# Fitting an antibody Fv to GpW: a tour of the interface

The target is GpW from Gammaproteobacteria.

Target sequence: MAYTLEQYEALKAAIAEGALSVRFADRQVTYRSIDEMIRILRLMESDLGLNANSNGGRRFASFSKGF

Starting antibody Fv, with each chain numbered sequentially from its own first residue: VH: QVQLQESGPGLVKPSETLSLTCTVSGGSIENYFWSWVRQPPGKGLEWIGYIIYNEFRLYNPSLKSRLTISVDMSKSQFSLTLSSATAADTAVYYCARSGFGKRNGAIDYWGQGTLVTVSS VL: DIVMTQSPLSLPVTPGEPASISCRSSQSLLNSNGKTNLAWYLQKPGQSPQLLIYLVSNRASGVPDRFSGSGSGTDFTLKISRVEAEDVGVYYCMQKSPSSSTFGQGTRLEIK

The structures described here are computed models, and whether an edit strengthened, weakened or left binding unchanged was also judged by computation, not by experiment.

## Heavy-chain CDR-H3 against the Gly18 loop

The first mutant carried one replacement, heavy-chain Asn104 to Arg in CDR-H3. It was predicted to be neutral. In the template, Asn104 rested against the target's Ala19, in the short loop that follows the first helix. Arg104 kept that contact and added no other. Elsewhere, heavy-chain Tyr50 lost a hydrogen bond to the backbone of target Ala16, and light-chain Asn33 lost one to the backbone of target Ser21. Arginine's length and charge probably found no partner here, though the contacts alone don't show why the two lost bonds cost so little. The template stayed as it was.

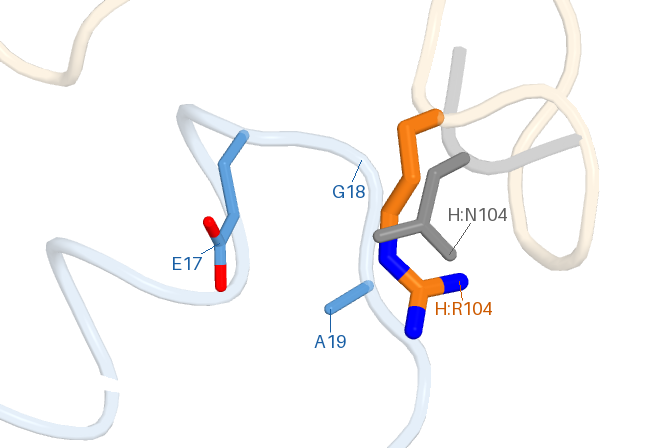
Close-up of heavy-chain Asn104 to Arg, with the old side chain in gray, the new one in orange, and target residues Glu17, Gly18 and Ala19 in blue. Each close-up shows one of several predicted models, with close polar atoms joined by dashes; the text follows the consensus of the predictions, so the two can differ.

The next mutant combined heavy-chain Glu55 to Gly in CDR-H2 with heavy-chain Gly101 to Leu in CDR-H3. The pair was expected to reduce affinity greatly. Glu55 had packed on target Ile38 and formed a salt bridge with target Arg42, while its backbone hydrogen-bonded the same arginine. Gly101 had shared a backbone-to-backbone hydrogen bond with target Gly18. Neither new residue could be placed reliably in the model. Glycine has no side chain with which to replace glutamate's charge or packing, which may account for part of the loss, but the two replacements were not separated. Neither was kept.

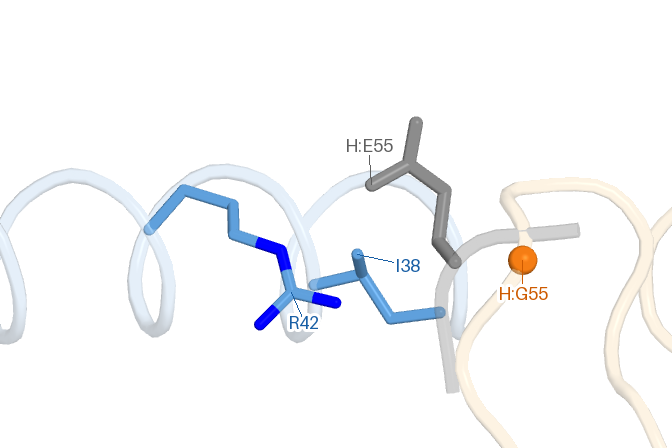
Close-up of heavy-chain Glu55 to Gly, laid onto the earlier design's pose, with target residues Ile38 and Arg42.

Heavy-chain Phe100 to Trp, in CDR-H3, was then paired with light-chain Ser97 to Ala, in CDR-L3. This mutant was computed to be unfavorable. Phe100 had packed on target Gly18, Leu20 and Ile34, bridging the loop and the second helix. Trp100 held all three and reached Ile15 and Ala19 as well. At light-chain position 97, both serine and alanine made only slight contact with target Ala16 and Glu17. The contacts therefore don't explain the result; at most, they show that a larger contact area did not guarantee a better prediction. The template still had Phe100 and Ser97.

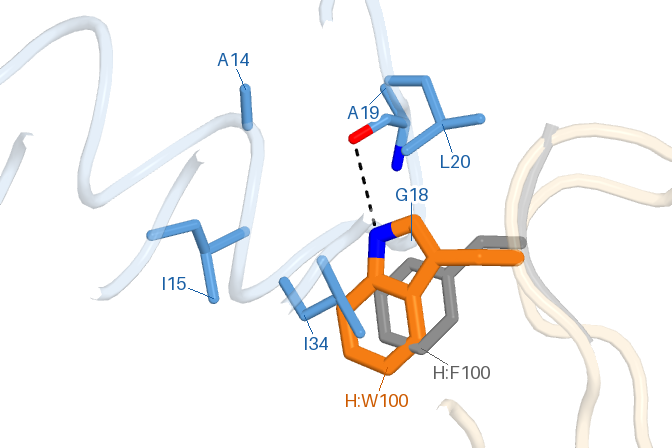
Close-up of heavy-chain Phe100 to Trp, with target residues including Ile15, Gly18, Ala19, Leu20 and Ile34.

Heavy-chain Phe100 was next replaced on its own, by Leu. The change was predicted to be deleterious. The phenylalanine's packing on target Gly18, Leu20 and Ile34 could not be shown to survive, because the model gave no trustworthy position for Leu100. Leucine is nonpolar too, but it is smaller and lacks an aromatic ring, so it may have filled this site less well. Phe100 remained in the template.

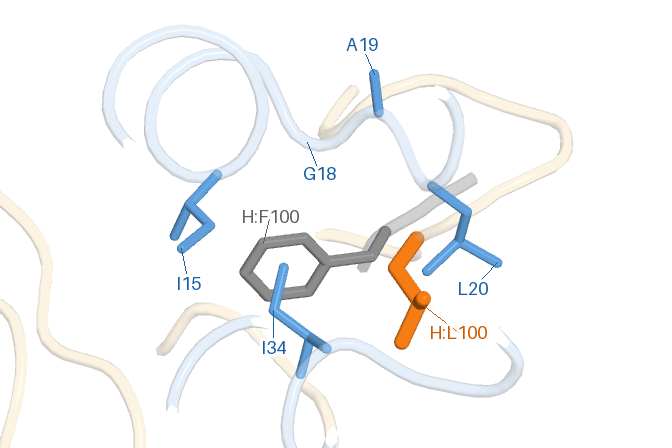
Close-up of heavy-chain Phe100 to Leu, with target residues including Gly18, Leu20 and Ile34.

## Heavy-chain CDR-H1 and CDR-H2 against the two helices

Heavy-chain Phe33 to Asp, in CDR-H1, was tested together with light-chain Ser97 to Tyr, in CDR-L3. A large drop in affinity was expected. Phe33 had packed on target Ala16 and Gly18, at the end of the first helix, whereas Ser97 had only grazed Ala16 and Glu17. Both new side chains were modeled too uncertainly for their contacts to be read. Putting a charged aspartate where an aromatic ring had met small, nonpolar surface is a plausible cause, although the light-chain replacement may have contributed. The template was unchanged.

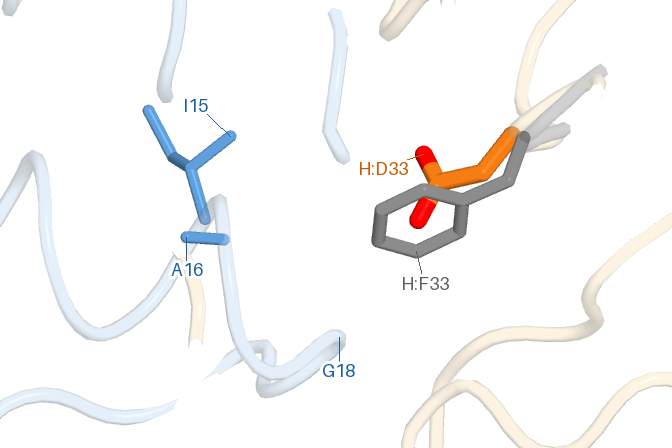
Close-up of heavy-chain Phe33 to Asp, laid onto the earlier design's pose, with target residues Ile15, Ala16 and Gly18.

Two neighbors in CDR-H2 changed in the following mutant: heavy-chain Ile52 to Pro and heavy-chain Tyr53 to Met. Together they were computed to be strongly unfavorable. Ile52 had packed on target Ile34 and Ile38, and Tyr53 on target Asp35, all in the second helix. No dependable placement emerged for either replacement. Proline is more rigid than isoleucine and offers less nonpolar surface, which may have hurt the packing against the two target isoleucines. The test could not divide the blame between positions 52 and 53, and both original residues stayed.

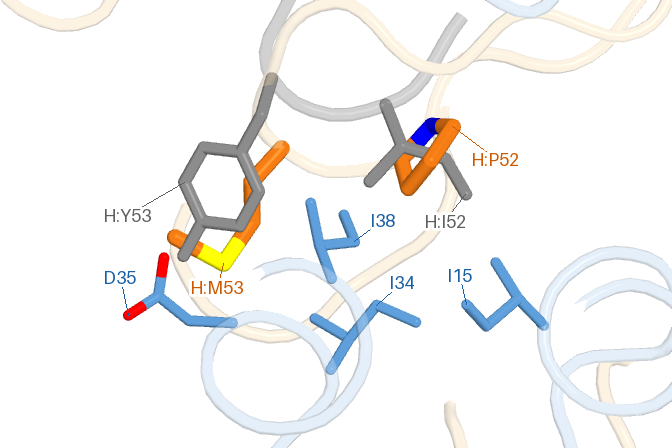
Close-up of heavy-chain Ile52 to Pro and Tyr53 to Met, with target residues including Ile34, Asp35 and Ile38.

## Light-chain CDR-L1 at Glu17

In CDR-L1, light-chain Asn37 was replaced by Tyr. The mutant was expected to bind less tightly than the template. The Asn37 side chain had hydrogen-bonded to the backbone of target Glu17, near the end of the first helix. Tyr37 had no well-defined position, so that bond could not be counted on. Tyrosine can also form hydrogen bonds, but it is much bulkier than asparagine, and its size may not have suited the site. Asn37 was retained.

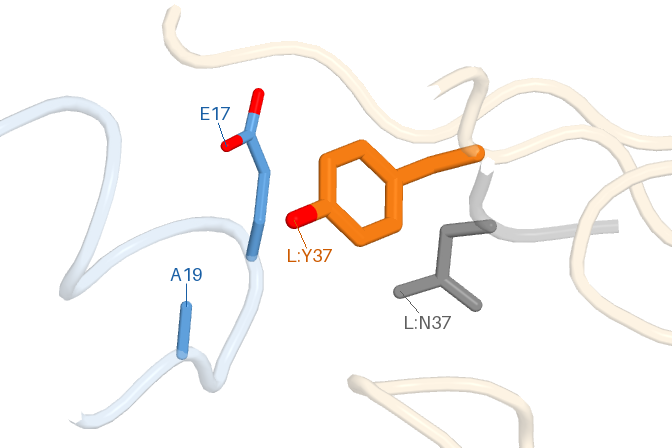
Close-up of light-chain Asn37 to Tyr, with target residues Glu17 and Ala19.

## The glycines of heavy-chain CDR-H3

Heavy-chain Gly105 to His came next. It was predicted to be deleterious. Gly105 had lain close to target Glu17 and Gly18 with only slight contact, and His105 made no lasting contact with the target at all. Two neighbors also lost their packing: heavy-chain Asn104 on target Ala19, and light-chain Lys96 on target Glu17. A likely reading is that adding a bulky side chain where there had been none disturbed the surrounding fit. The glycine stayed in the template.

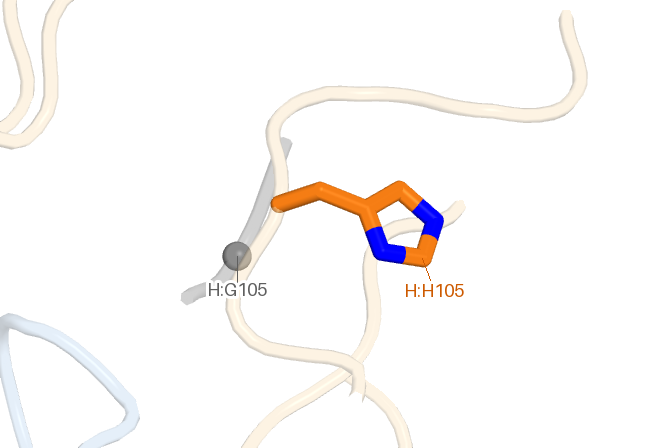
Close-up of heavy-chain Gly105 to His, with the old binder laid onto the new pose and no target residue close enough to be drawn.

The same position was then tested with a nonpolar side chain, heavy-chain Gly105 to Leu. This, too, was computed to be unfavorable. The glycine's light touch on target Glu17 and Gly18 gave way to a leucine whose placement was uncertain. Histidine and leucine differ in polarity but are both far larger than glycine, so size is the simplest shared explanation. The template kept Gly105.

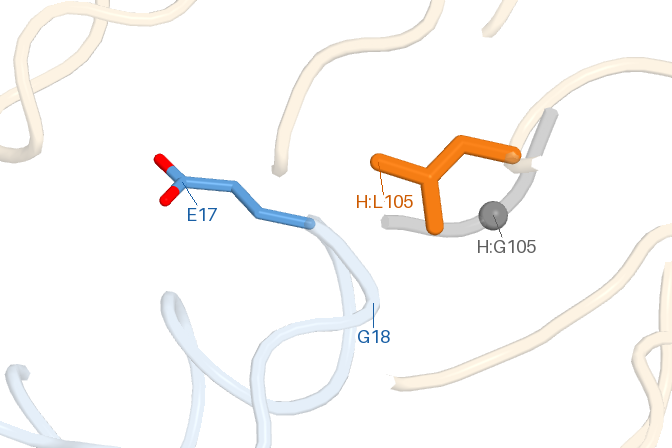
Close-up of heavy-chain Gly105 to Leu, with target residues Glu17 and Gly18.

Heavy-chain Gly101, altered earlier only as part of a pair, was now changed alone, to Met. Affinity was expected to fall. Gly101 had formed its backbone-to-backbone hydrogen bond with target Gly18, and the model could not settle on a position for Met101. Methionine's long side chain may have left too little room for the two backbones to meet. This result showed that a replacement at position 101 could be costly by itself, though it did not settle how much Leu101 had contributed to the earlier double mutant. Gly101 was kept.

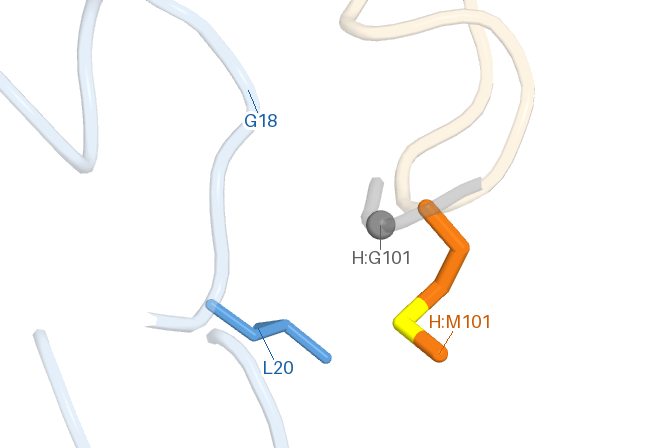
Close-up of heavy-chain Gly101 to Met, with target residues Gly18 and Leu20.

## Light-chain CDR-L3 beside the first helix

Light-chain Pro98 to Lys, in CDR-L3, was expected to enhance affinity. Proline had packed on target Ala13 and Glu17, along one side of the first helix, and Lys98 packed on the same two residues. The gain came despite losses elsewhere: the hydrogen bond from heavy-chain Tyr50 to the backbone of target Ala16, the packing of heavy-chain Asn104 on target Ala19, and the hydrogen bond from light-chain Asn31 to target Glu17. A positive charge near the acidic Glu17 is a reasonable explanation, although no salt bridge was seen. Lys98 entered the template.

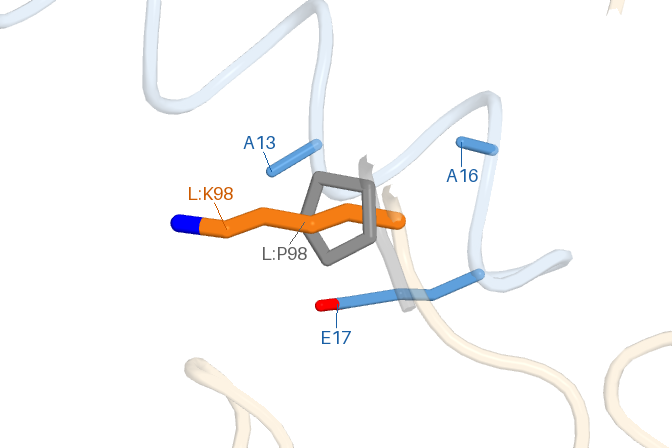
Close-up of light-chain Pro98 to Lys, with target residues Ala13, Ala16 and Glu17.

## Heavy-chain CDR-H1 and CDR-H2 revisited

With Lys98 in place, heavy-chain Asn31 in CDR-H1 was replaced by Met. The mutant was predicted to be deleterious. Asn31 had packed on target Ile34, and its side chain had hydrogen-bonded to the backbone of target Asp35. Met31 packed on Ser33 and Ile34 but did not keep the hydrogen bond. Heavy-chain Ile52 also lost its packing on target Ile34 and Ile38, while light-chain Asn33 gained a hydrogen bond to the backbone of target Ser21. Methionine cannot replace asparagine's polar amide, which probably mattered here. Asn31 stayed.

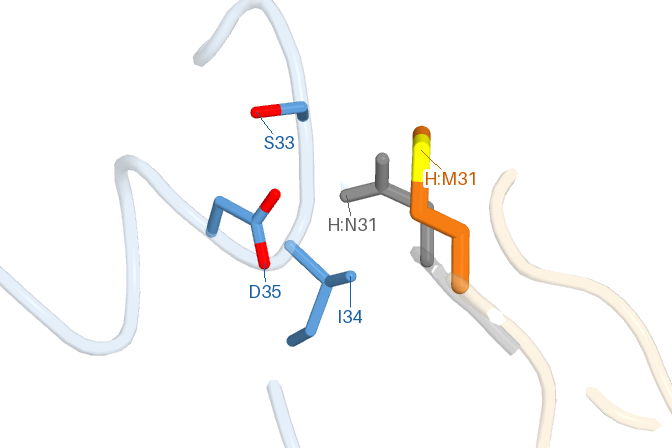
Close-up of heavy-chain Asn31 to Met, with target residues Ser33, Ile34 and Asp35.

Heavy-chain Asn54 to Phe, in CDR-H2, was computed to be unfavorable. Neither asparagine nor phenylalanine made a lasting contact with the target, and the one change seen elsewhere was a gain, a hydrogen bond from light-chain Asn33 to the backbone of target Ser21. The contacts offer no explanation for the loss. The template went forward with Asn54.

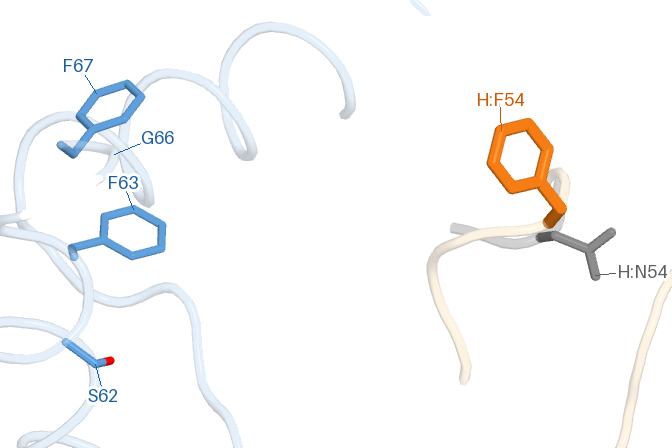
Close-up of heavy-chain Asn54 to Phe, with nearby target residues Ser62, Phe63, Gly66 and Phe67.

Heavy-chain Phe33 to Val, in CDR-H1, was likewise expected to reduce affinity. In this template Phe33 packed on target Gly18, whereas Val33 made only a glancing contact with Ile34. There were gains nearby: heavy-chain Tyr50 hydrogen-bonded to the backbone of target Ala16, and heavy-chain Phe100 packed on Ile15 and Ala19. They evidently did not make up the difference. Valine is nonpolar but much smaller than phenylalanine, and so was probably too short to fill the same space. Phe33 was retained.

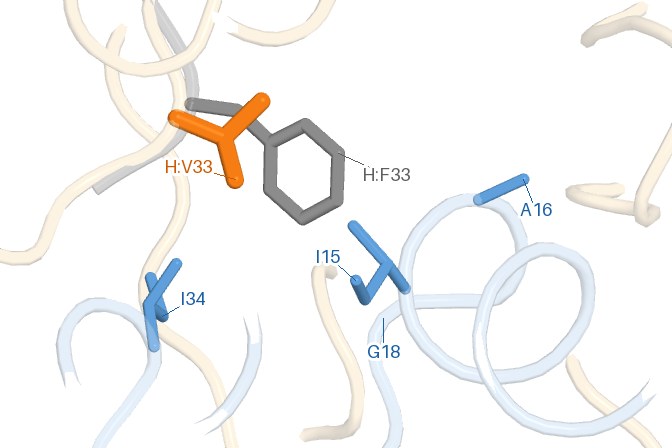
Close-up of heavy-chain Phe33 to Val, with target residues Ile15, Ala16, Gly18 and Ile34.

## Heavy-chain CDR-H2 and CDR-H3 in combination

Heavy-chain Tyr53 to Asn, in CDR-H2, was joined with heavy-chain Asn104 to His, in CDR-H3. The pair was predicted to be beneficial. Tyr53 had packed on target Asp35 and Arg58, while Asn53 touched Asp35 only lightly. At position 104, asparagine had packed on target Gly18, and histidine covered both Gly18 and Ala19. Heavy-chain Phe33 also gained packing on Ala16, heavy-chain Phe100 gained packing on Ile15, and light-chain Asn33 gained a hydrogen bond to the backbone of Ser21. Light-chain Lys98 no longer packed on Glu17. Histidine's larger ring may have helped cover the loop, but the replacements were never tested apart. Both joined the template.

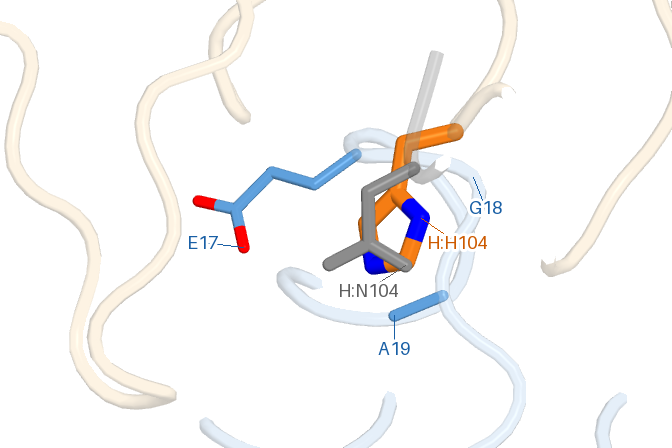
Close-up of heavy-chain Asn104 to His, with target residues Glu17, Gly18 and Ala19.

Heavy-chain Glu55 to Tyr, in CDR-H2, was then expected to enhance affinity further. In this template Glu55 packed on target Ile38 and its backbone hydrogen-bonded Arg42, but the salt bridge of the starting design was no longer present. Tyr55 packed on both Ile38 and Arg42 and formed a hydrogen bond with target Glu45. An aromatic ring with a polar hydroxyl probably suited this mix of nonpolar and charged surface, and the change also removed a negative charge from the neighborhood of Glu45. Tyr55 was carried forward.

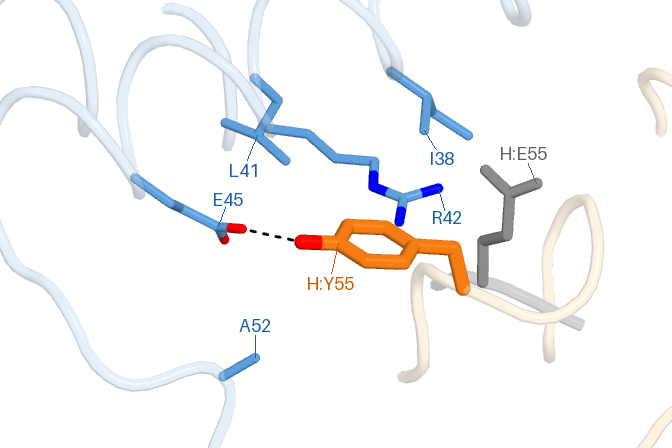
Close-up of heavy-chain Glu55 to Tyr, with target residues including Ile38, Arg42 and Glu45.

Heavy-chain Glu30 to His, in CDR-H1, and heavy-chain Phe100 to Trp, in CDR-H3, made up another double mutant. It was computed to be neutral. Position 30 had no steady contact with the target before or after. Trp100 kept the packing of Phe100 on target Ile15, Gly18, Leu20 and Ile34, added Ala19, and hydrogen-bonded to the backbone of Ile15. Meanwhile, heavy-chain Ile52 lost its packing on Ile38 and heavy-chain Phe56 lost its packing on Ala16. The gains and losses may have roughly canceled. The template remained unchanged.

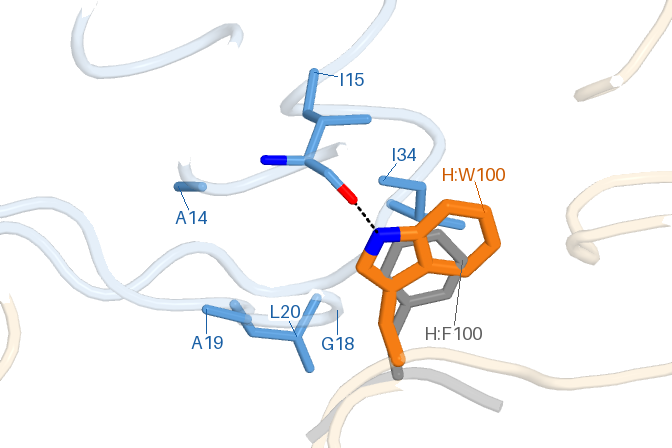
Close-up of heavy-chain Phe100 to Trp, with target residues including Ile15, Gly18, Ala19, Leu20 and Ile34.

## The best design

The best design was therefore the mutant that added Tyr55. It differed from the start by four replacements: light-chain Pro98 to Lys, and heavy-chain Tyr53 to Asn, Asn104 to His and Glu55 to Tyr. Its affinity was predicted to be far better than that of the starting Fv.

Final design: VH: QVQLQESGPGLVKPSETLSLTCTVSGGSIENYFWSWVRQPPGKGLEWIGYIINNYFRLYNPSLKSRLTISVDMSKSQFSLTLSSATAADTAVYYCARSGFGKRHGAIDYWGQGTLVTVSS VL: DIVMTQSPLSLPVTPGEPASISCRSSQSLLNSNGKTNLAWYLQKPGQSPQLLIYLVSNRASGVPDRFSGSGSGTDFTLKISRVEAEDVGVYYCMQKSKSSSTFGQGTRLEIK

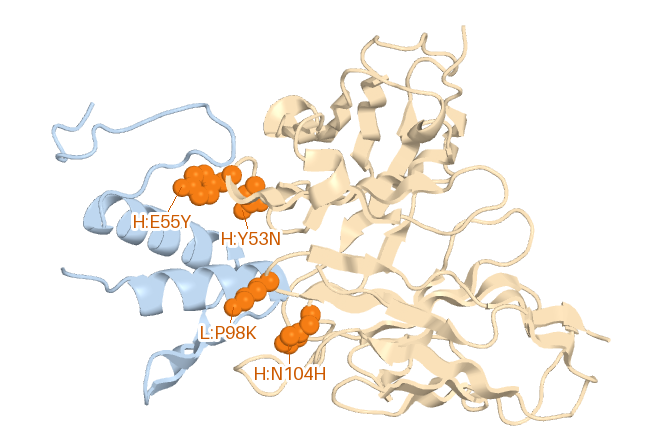
The whole final complex, with the target in pale blue, the binder in pale orange, and the side chains that differ from the start shown as orange spheres.

## What GpW wants from a binder

The predictions favored an aromatic, nonpolar core on the heavy chain. Phe100 packed where the first helix, the Gly18 loop and the second helix come together. Leucine there was unfavorable, and tryptophan brought no gain in either double mutant. Phe33 covered Ala16 and Gly18; valine was worse, and aspartate was much worse as part of a pair. Phe56, never varied, packed on Lys12, Ile15, Ala16 and Leu41 in the final model.

Position 55 favored a side chain that could meet both nonpolar and charged surface. Tyrosine, beside Ile38, Arg42 and Glu45, was preferred to glutamate. Nearby, Ile52 was best left alone, although proline was tested there only alongside Met53. Asn53 and His104 were favored as a pair, so neither can be credited separately; arginine at 104, tested alone in the starting design, made no difference.

Small polar residues suited the edges. Heavy-chain Asn31 and light-chain Asn37 hydrogen-bonded to the target's backbone, and the larger replacements tried there were unfavorable. Light-chain Lys98 was preferred to proline beside the first helix, perhaps because of the acidic Glu17, though its packing on that residue did not persist in the final model.

The clearest things to avoid were side chains at heavy-chain Gly101 and Gly105, where every replacement tried went with a worse prediction. Phenylalanine at heavy-chain position 54 was also unfavorable, for reasons the contacts don't reveal. More contact was not a reliable guide by itself: the predictions favored side chains that matched the local surface without disturbing their neighbors.